# A nanobody against L-threonylcarbamoyladenylate synthase

This site on L-threonylcarbamoyladenylate synthase from a Gemmatimonadota bacterium mixes acidic side chains with valines, a cysteine and a tryptophan, spread over helices and a loop. A binder has to cover the nonpolar groups while giving the neighbouring carboxylates either polar partners or access to water.

Target sequence: MRISRSRRCYSTCTGPFEGSKVCKPAVADISVLDLRAGVKHGGELDQVVRHVRIGGLVAHPTETVYGIGGLATAAGIAALRRLKKRPEERPFLVLLPSVDAVPDLVWTEDACELASVFWPGALTLVLADPSGSFPPGVRSATGGVAVRVTSHPVTRMLVERLGVPLTSTSANTPDAPSATTGEEALSVVTSAGFGEEVWVLDAGRLSPSAPSTVVDCTGAFPVVLRAGATPVHRLRCVLPGIHGDR

Starting nanobody (VHH): EVQLVESGGGLVQPGGSLRLSCAASGFTFSSYFMSWVRQAPGKGLEWIGRIGRRGYAWYNPSLKSLVTISRDNSKNTLYLQMNSLRAEDTATYYCARDNPGGPFRPGRGLKGLDYWGQGTTVTVSS

Predicted complex (target, then binder):
């Protein structure tokens, strides 16, 4: 980060060119970690893990688009909603370090089969949370929680080192396409214009992809809610009785 | 008369590996979840993990890197594979019958374990 027209010289750190350096007034404290060559030792993520543990937000890659997330706490959810200007009724999904990270959610053997075959990967499962282990904003009004183990190596390692679920929503400004590059993710965070502390994990350009497939496992049988990057026909090879979306 | 008989315990050096077995009889083994539990000398019971009827296992997060649970329903046998053993893994290891299936919460630990074996002792020592 160098002197720029952006806070902490961000305008000069996103490409080969370095600009002169007036930080924008009233700006978020944004840090960028260049991970375009990947994560070799995991120690590169220690500062990001500490940042998230104290309530900060992270813009991170996934198999599909860049997302933004933080701790699944009331404060973390409120910070994420301020950044995204998201309606309070729409819950965020959570990325898991492993299936063991959600001990109080209700599983079925069908949900376990889907997780064992398709995770890590672009499949989101909705599981019942009758004990209220997740706050509103993650737990929906009907008591479901959307969970996923991402296959993106950067974010998977981040969530594993964090050791707890990470909230996640697409990195986009209202009505705009979701970010698919680190530069676009930085632009989204910068344009929010608020005093949220955000790290951006720049893993470069993501391959084009549909969003994750979503399966509701809260009822007597699994129901496809959204056909996405994991094809429904592959789900049916594992669970022939899966309902919905064809 | 439900019976669970653990075997395969013994002395093993630090860093070593060991596979425990649990032979089940007196009930329809394939219809039940099963758990492994251990008790170090002078300590309380520590739940290791559980395995569902179709072989999906859930672990105590503190032990996950050390253990793998599996089952063979055709042989009515539950297994515990332990690797990279340390002196603190010295304990009596028990298998226990768990929930009969259906929707479940993995984090219930020792709750729902109704029949236990007599245990097999593992000693990790130079």
């Amino acid at each position: 980060m160098r002197i720029s027209r952006s806070r902490r010289c961000y305008s000069t750190c996103t490409g080969p060119f370095e600009g002169s350096k007036v930080c924008k007034p009233a700006v978020a404290d944004i840090s960028v970690l260049d991970l375009r060559a990947g994560v070799k030792h995991g120690g590169e993520l220690d500062q990001v893990v500490r940042h998230v543990r104290i309530g900060g937000l992270v813009a991170h890659p996934t198999e599909t688009v860049y997302g933004i997330g933080g701790l699944a706490t009331a404060a973390g959810i409120a910070a994420l909603r301020r950044l995204k200007k998201r309606p309070e009724e729409r819950p965020f999904l959570v990325l898991l370090p492993s299936v063991d990270a959600v001990p109080d959610l209700v599983w079925t053997e069908d949900a376990c089969e889907l997780a064992s075959v398709f995770w890590p990967g672009a499949l989101t499962l909705v599981l019942a949370d009758p004990s209220g282990s997740f706050p509103p904003g993650v737990r929906s009004a009907t008591g479901g929680v959307a969970v996923r183990v991402t296959s993106h190596p950067v974010t998977r390692m981040l969530v594993e080192r964090l050791g707890v679920p990470l909230t996640s929503t697409s990195a986009n400004t209202p009505d705009a396409p979701s970010a698919t590059t680190g530069e676009e993710a930085l632009s989204v965070v910068t344009s929010a214009g608020f005093g949220e502390e955000v790290w951006v994990l720049d893993a470069g350009r993501l391959s084009p992809s549909a969003p994750s497939t979503v399966v509701d496992c809260t009822g007597a049988f699994p129901v496809v809610l959204r056909a996405g990057a994991t094809p429904v026909h592959r789900l049916r090879c594992v669970l022939p009785g899966i309902h919905g979306d064809r | 008369e439900v019976q669970l008989v653990e075997s395969g315990g013994g002395l093993v050096q630090p860093g070593g590996s060991l596979r425990l077995s649990c032979a089940a009889s007196g009930f329809t083994f394939s219809s039940y979840f099963m758990s492994w539990v251990r008790q170090a000398p002078g300590k309380g019971l520590e739940w290791i993990g559980r395995i569902g009827r179709r072989g999906y296992a859930w672990y105590n997060p503190s032990l996950k890197s050390l253990v793998t649970i599996s089952r063979d329903n055709s042989k009515n046998t539950l297994y515990l594979q332990m690797n990279s053993l340390r002196a603190e893994d010295t304990a009596t290891y028990y298998c226990a019958r768990d929930n009969p299936g259906g929707p479940f919460r993995p984090g219930r630990g020792l709750k729902g374990l109704d029949y236990w074996g007599q245990g097999t002792t593992v000693t990790v020592s130079s």

Residues are numbered sequentially along each chain, not by an antibody scheme. All structures, and all gains, losses and neutral effects, are computational estimates rather than measurements. Each step is compared with the parent sequence, meaning the best design up to that point.

## The acidic helix and the adjoining loop

Step 1. In the variant with Arg54→His and Pro103→Phe, the bond with the target is predicted to be far weaker than in the parent sequence. The binder's Arg54, in CDR2, packs against target Glu109 and forms salt bridges with Asp110 and Glu113, while its Pro103, in CDR3, only grazes the target. Histidine is shorter and mostly uncharged, so it probably cannot keep those bridges. The variant has no reliable bound structure, however, and either mutation could be responsible. Both are dropped.

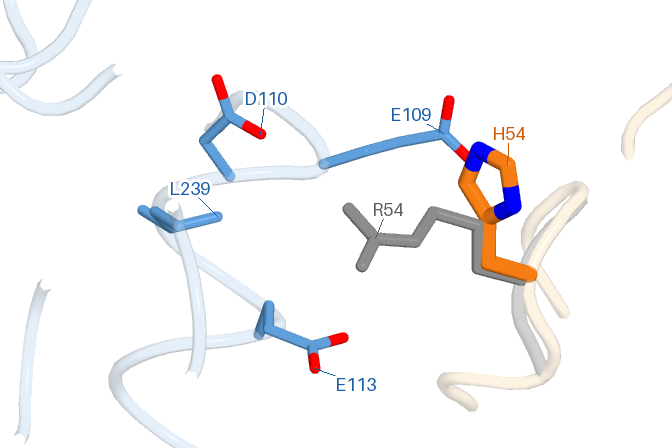
Arg54→His overlaid on the parent's pose, with the old side chain in gray, the new one in orange and target Glu109, Asp110 and Glu113 in blue. The close-ups each come from a single predicted structure, whose polar contacts are dashed; the text follows the consensus of the predictions, so the two can differ.

Step 2. Within the binder, combining Arg54→Lys, Tyr56→Asn and Phe104→Leu greatly decreases predicted affinity. In the parent sequence, Tyr56 of CDR2 lies against target Cys112 and Ser116. Phe104 of CDR3 covers target Trp107 and Cys112 and pairs its backbone with that of Trp107. Lysine preserves the charge at 54 but has less reach, and two aromatic rings disappear at once. Any of these changes might explain why no convincing complex emerges, and none is kept.

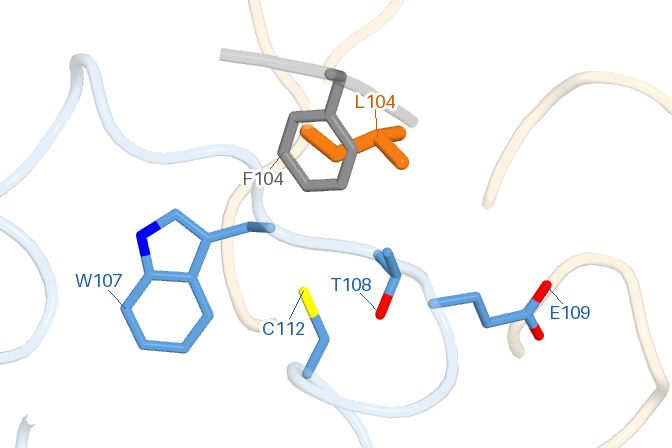
Phe104→Leu beside target Trp107, Thr108, Glu109 and Cys112.

Step 3. For the variant with Phe104→His and Arg105→Leu, computed affinity declines steeply. Histidine puts a more polar ring where the binder meets target Trp107. Leucine takes the positive charge from a side chain that rests on target Asp104 and Val106. Both are plausible mismatches, but the variant cannot be placed with confidence and their effects are not separated. The parent sequence stays.

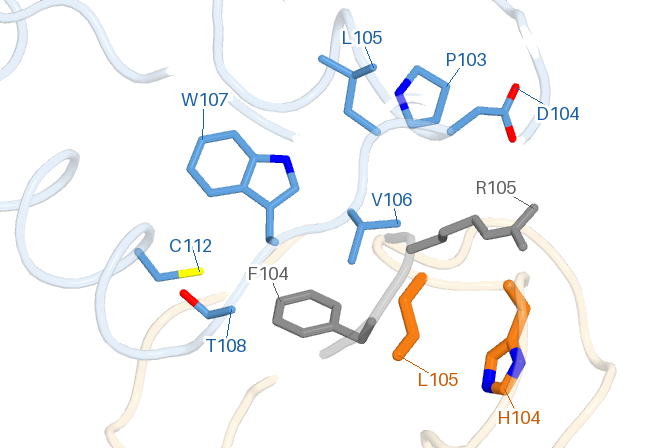
Phe104→His and Arg105→Leu on the parent's pose, with target Asp104, Val106, Trp107 and Cys112.

Step 4. Tyr56→Gly, Asn99→Ser and Gly107→Ser together are predicted to make a much worse binder. Glycine removes the ring that covers target Cys112 and Ser116. In CDR3, Asn99 has no lasting target contact, while Gly107 shares a backbone hydrogen bond with target Pro103. Lost packing or an altered loop shape could be the cause, though there is no dependable structure to check. The set is discarded.

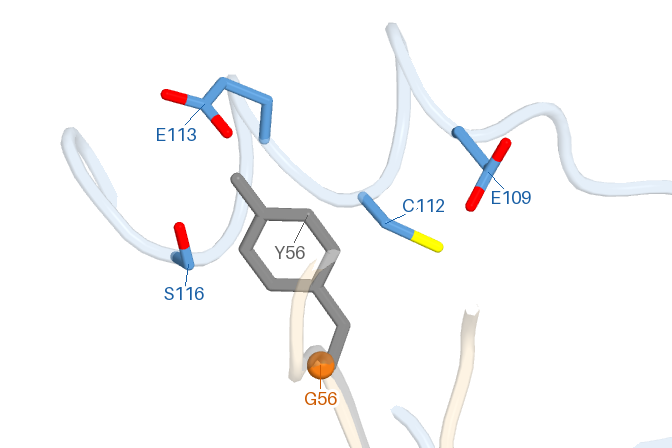
Tyr56→Gly on the parent's pose, with target Cys112, Glu113 and Ser116.

Step 5. The modelled effect of Arg54→Tyr on binding is strongly detrimental. This single mutation isolates position 54 and is enough to leave the binding mode unresolved. A neutral, rigid ring cannot form salt bridges with target Asp110 and Glu113, which suggests that this helix prefers arginine's charge and flexible reach. Arg54 is retained.

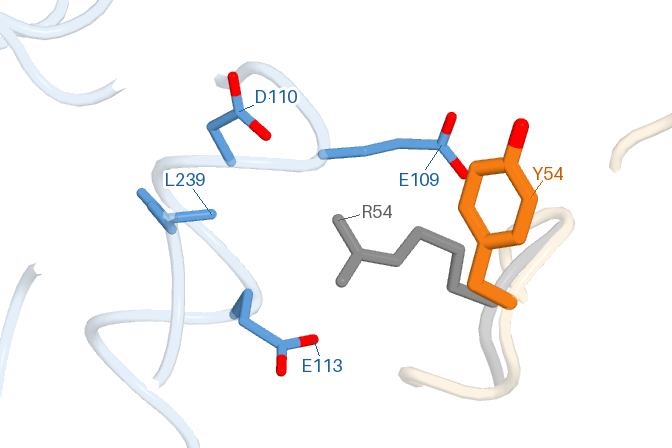
Arg54→Tyr on the parent's pose, with target Glu109, Asp110 and Glu113.

Step 6. With Arg54→Tyr and Tyr59→Ile, the bond with the target is expected to be much weaker than in the parent sequence. Tyr59 of CDR2 reaches target Asp100 through a backbone hydrogen bond, which isoleucine could in principle keep. The complex is again uncertain, and because Arg54→Tyr is so damaging alone, little can be learned about position 59. Neither mutation is kept.

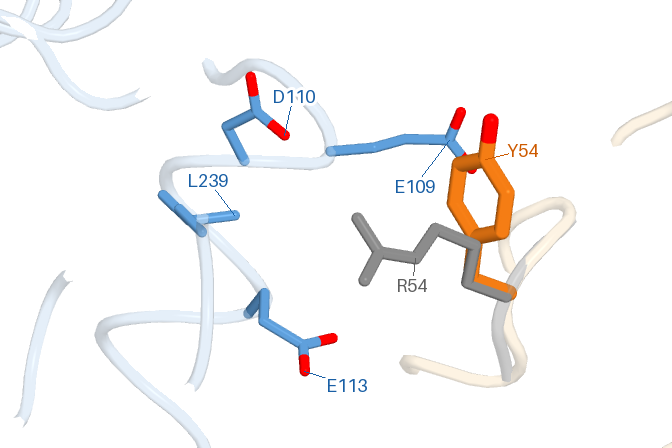
Arg54→Tyr from the double mutant on the parent's pose, near target Glu109, Asp110 and Glu113.

## CDR3 along the target loop

Step 7. Introducing Arg105→Val, Gly107→Arg and Asp114→Glu sharply decreases the binder's predicted affinity. Valine shortens and neutralizes the side chain lying on target Asp104 and Val106. Arginine adds bulk where the binder's backbone meets target Pro103, and binder Asp114 has no regular contact to lose. No trustworthy pose is available to show which change matters, and all three are dropped.

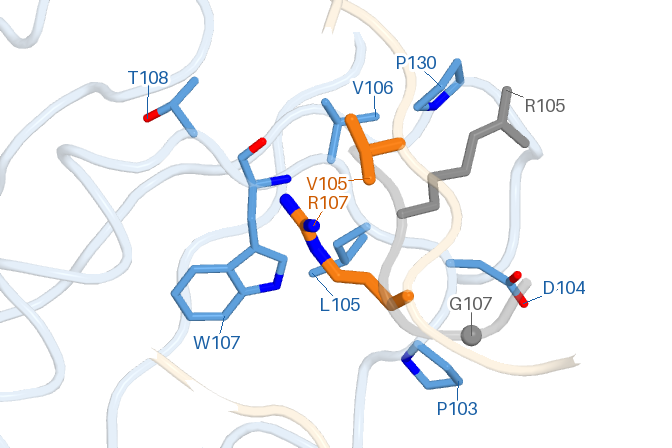
Arg105→Val and Gly107→Arg on the parent's pose, with target Pro103, Asp104 and Val106.

Step 8. For the Arg108→Gln variant, predicted affinity improves. Neither residue at this CDR3 position holds a steady contact with the target, but the binder's Arg105 gains a salt bridge with target Asp104. Removing one charge from an arginine-rich loop may reduce internal repulsion and let Arg105 settle differently. Gln108 enters the parent sequence.

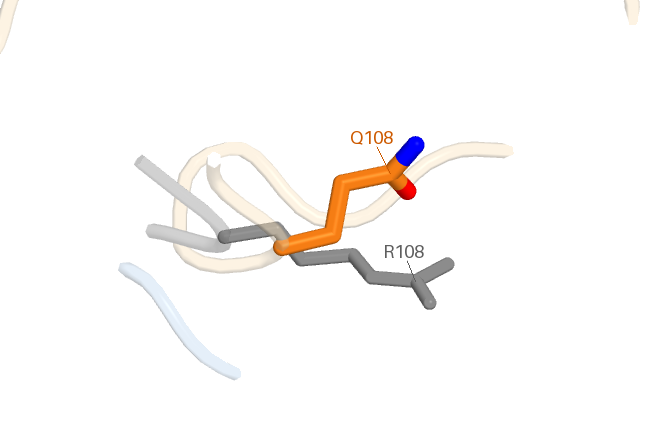
Arg108→Gln, with no target residue near enough to be drawn.

Step 9. The computed effect of Arg105→Trp on binding is severely detrimental. The binder's Arg105 now both packs against target Asp104 and Val106 and pairs with the Asp104 carboxylate. Tryptophan offers ample nonpolar surface, but it is uncharged and much less flexible, so it probably fits this mixed patch poorly. The variant finds no well-defined position on the target and is set aside.

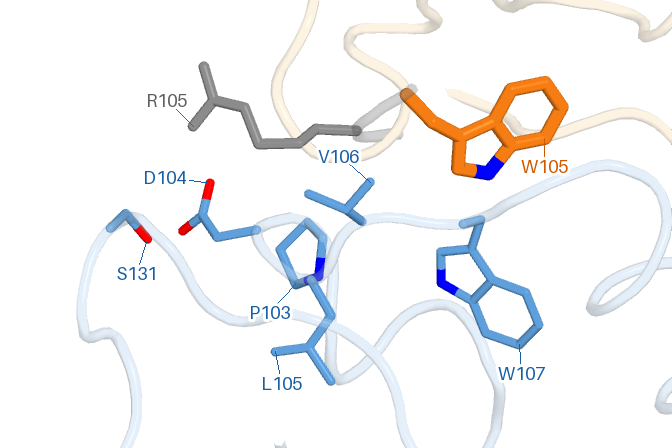
Arg105→Trp on the parent's pose, with target Asp104, Leu105 and Val106.

Step 10. In the variant with Pro106→Phe, Gly107→Arg and Gly109→Pro, the modelled bond with the target is stronger than in the parent sequence. Binder Pro106 touches target Pro103 and Trp107. Phenylalanine keeps both contacts, extends to Val99 and Asp100, and adds a backbone hydrogen bond with target Pro103, plausibly using the amide hydrogen that proline lacks. Binder Arg107 keeps glycine's backbone bond, packs against target Pro103 and Asp104, and forms a salt bridge with the latter. Binder Pro109 makes no steady contact but may stiffen the loop.

Elsewhere, the binder's Arg53 and Arg54 lose some contact with target Glu109, and framework Lys64 loses its salt bridge with target Asp100. All three mutations are carried forward, and the credit belongs to the set. Gly107→Arg is also part of step 7, so the loss there probably reflects its companions or the different loop around it.

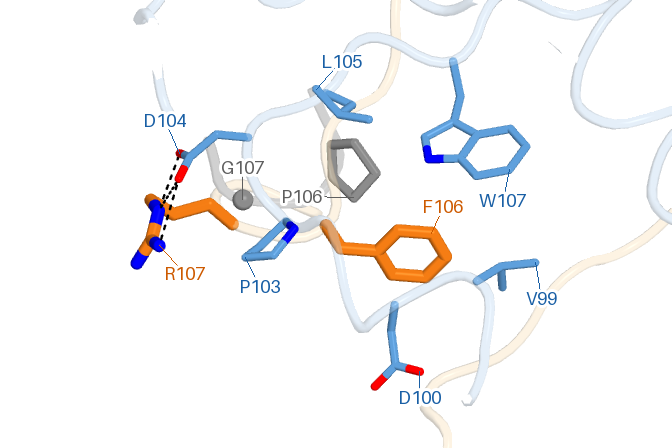
Pro106→Phe and Gly107→Arg with target Val99, Asp100, Pro103, Asp104 and Trp107.

Step 11. Within the binder, the Arg105→Val change greatly decreases expected affinity. In this parent sequence, Arg105 stretches across target Asp104, Leu105 and Val106 without a salt bridge, so a lost ion pair does not explain the result. Short, branched valine may fail to span the loop, or the charge may help at a distance. The bound arrangement becomes uncertain, and Arg105 stays.

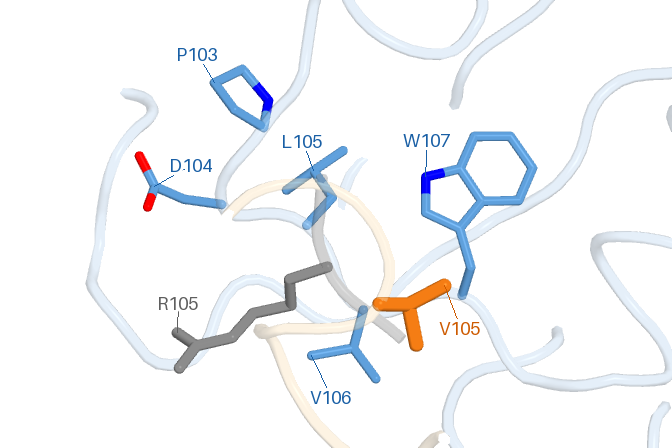
Arg105→Val on the parent's pose, with target Asp104, Leu105 and Val106.

Step 12. For the variant with Asn99→Ser and Pro103→Glu, predicted affinity improves by a large margin. Binder Ser99 just brushes target Glu109, and Glu103 rests on target Val106 as the proline does, so the local contacts do not explain the gain.

The wider interface does shift. Phe33 of CDR1 gains packing against target Cys112 and Glu113, and binder Arg53 gains a salt bridge with Asp110 while losing its backbone hydrogen bond to Glu109. Target Glu113 loses its salt bridge with binder Arg54 and its packing with Tyr56. The pair may reshape CDR3 and reseat the nanobody. Both mutations are kept, though neither is tested alone and Asn99→Ser also appears in the discarded set of step 4.

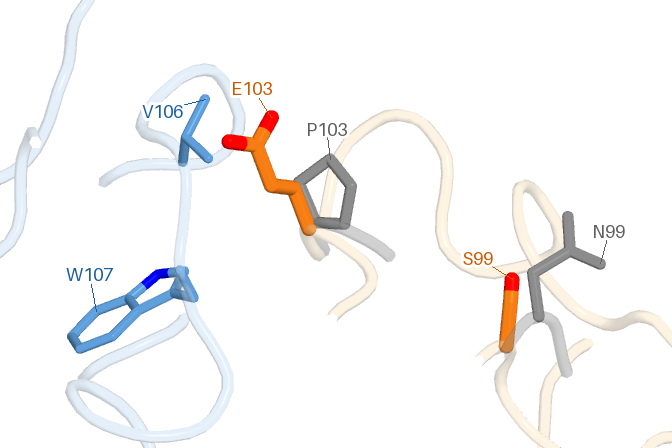
Pro103→Glu and Asn99→Ser with target Val106 and Trp107.

## CDR2 against the helical face

Step 13. Arg54→Phe with Ser99→Tyr is predicted to give a far worse binder. The binder's Arg54 now packs against target Glu113 and Val238 without its earlier salt bridges. Phenylalanine may suit these acidic surroundings poorly, as tyrosine seems to in step 5, while a large ring at binder position 99 could crowd CDR3. No reliable complex is found to distinguish these explanations, and both mutations are dropped.

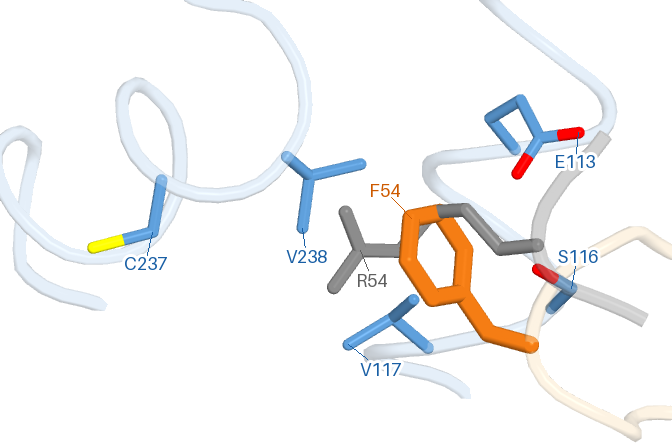
Arg54→Phe with target Glu113, Ser116, Val117 and Val238.

Step 14. The predicted effect of Trp58→Met on binding is detrimental. Trp58 of CDR2 spans target Val99, Trp107, Cys112 and Ala115 and forms a hydrogen bond with Ser116. Methionine keeps only the contacts with Trp107 and Cys112, which suggests that the broad indole ring and its hydrogen-bond donor suit this patch. Binder Arg54 and Tyr56 recover contacts with the acidic helix, but Phe33 and Arg53 lose those gained in step 12. Trp58 is retained.

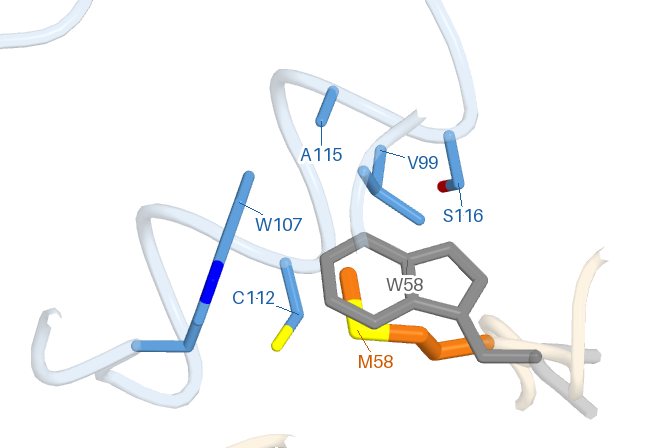
Trp58→Met with target Val99, Trp107, Cys112, Ala115 and Ser116.

Step 15. With Tyr56→Gly and Arg107→Ser, the computed bond with the target is about as strong as in the parent sequence. Binder Tyr56 lies on target Ser116 and Val117, whereas glycine hardly reaches Ser116. In CDR3, Ser107 keeps the backbone pairing and packing with target Pro103, and trades the Asp104 salt bridge for hydrogen bonds to Asp104 and the Pro103 backbone. New salt bridges, from binder Arg53 to target Glu113 and from Lys64 to Asp100, may help offset the losses. The parent sequence stays.

This variant contains all three mutations of step 4, so their cost appears to depend on the rest of CDR3.

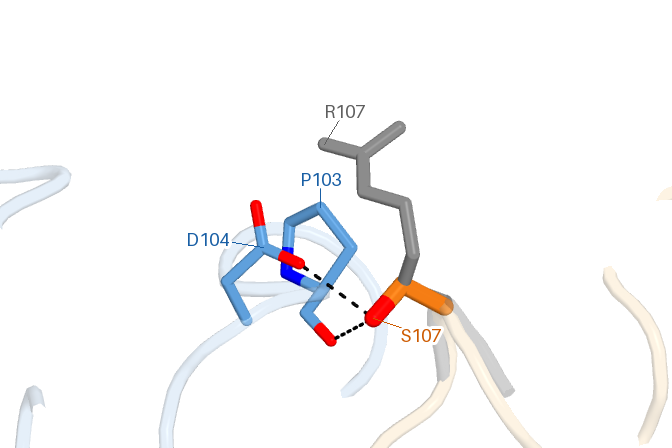
Arg107→Ser with target Pro103 and Asp104.

Step 16. The Arg53→Asn change leaves the binder's predicted affinity about the same. Arg53 of CDR2 forms salt bridges with target Glu109 and Asp110 and a backbone hydrogen bond to Glu113, while asparagine only skims Glu113. Meanwhile, binder Lys64 pairs with target Asp100, and Arg105 adds packing against Asp104 and Leu105. These gains may compensate, or the lost bridges may be worth little after the cost of shedding water. The mutation is not carried forward.

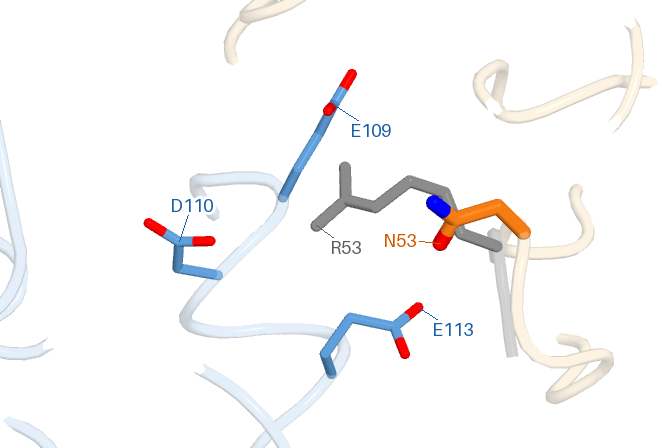
Arg53→Asn with target Glu109, Asp110 and Glu113.

## The interface as a whole

The best design comes from step 12 and is predicted to bind far better than the starting nanobody, with a confidently modelled interface. It carries Asn99→Ser, Pro103→Glu, Pro106→Phe, Gly107→Arg, Arg108→Gln and Gly109→Pro, all in CDR3.

Final sequence: EVQLVESGGGLVQPGGSLRLSCAASGFTFSSYFMSWVRQAPGKGLEWIGRIGRRGYAWYNPSLKSLVTISRDNSKNTLYLQMNSLRAEDTATYYCARDSPGGEFRFRQPLKGLDYWGQGTTVTVSS

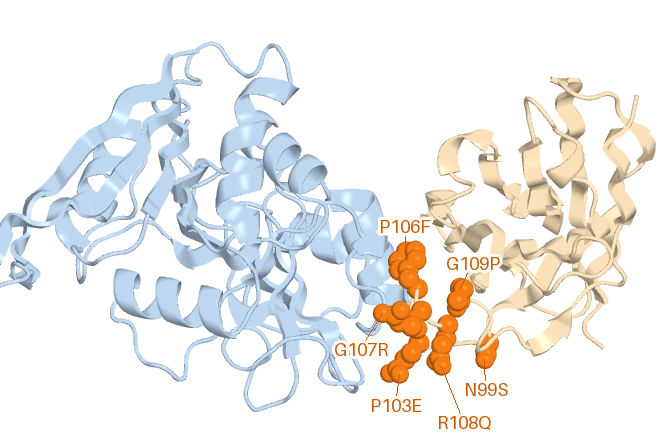
The whole final complex, with the target in pale blue, the binder in pale orange and the side chains that differ from the start as orange spheres.

The predictions favor an aromatic cluster around target Trp107, formed by binder Trp58, Phe104 and Phe106, although only Trp58 is tested in isolation. Beside it, the binder's backbone at 104, 106 and 107 pairs with the backbone of target Trp107 and Pro103. They also favor long, flexible, positive arginines at binder position 54, facing the acidic helix, and at 105, lying along the loop. Gln108, Pro109 and the Ser99 and Glu103 pair are worth keeping despite little direct contact, probably for their influence on CDR3 shape.

Not every target carboxylate needs a positive partner. In the final background, the predictions tolerate asparagine at binder position 53, and serine at 107 together with glycine at 56. They disfavor aromatic rings at 54, hydrophobic replacements at 105, whether small or large, and giving up the indole at 58 for methionine.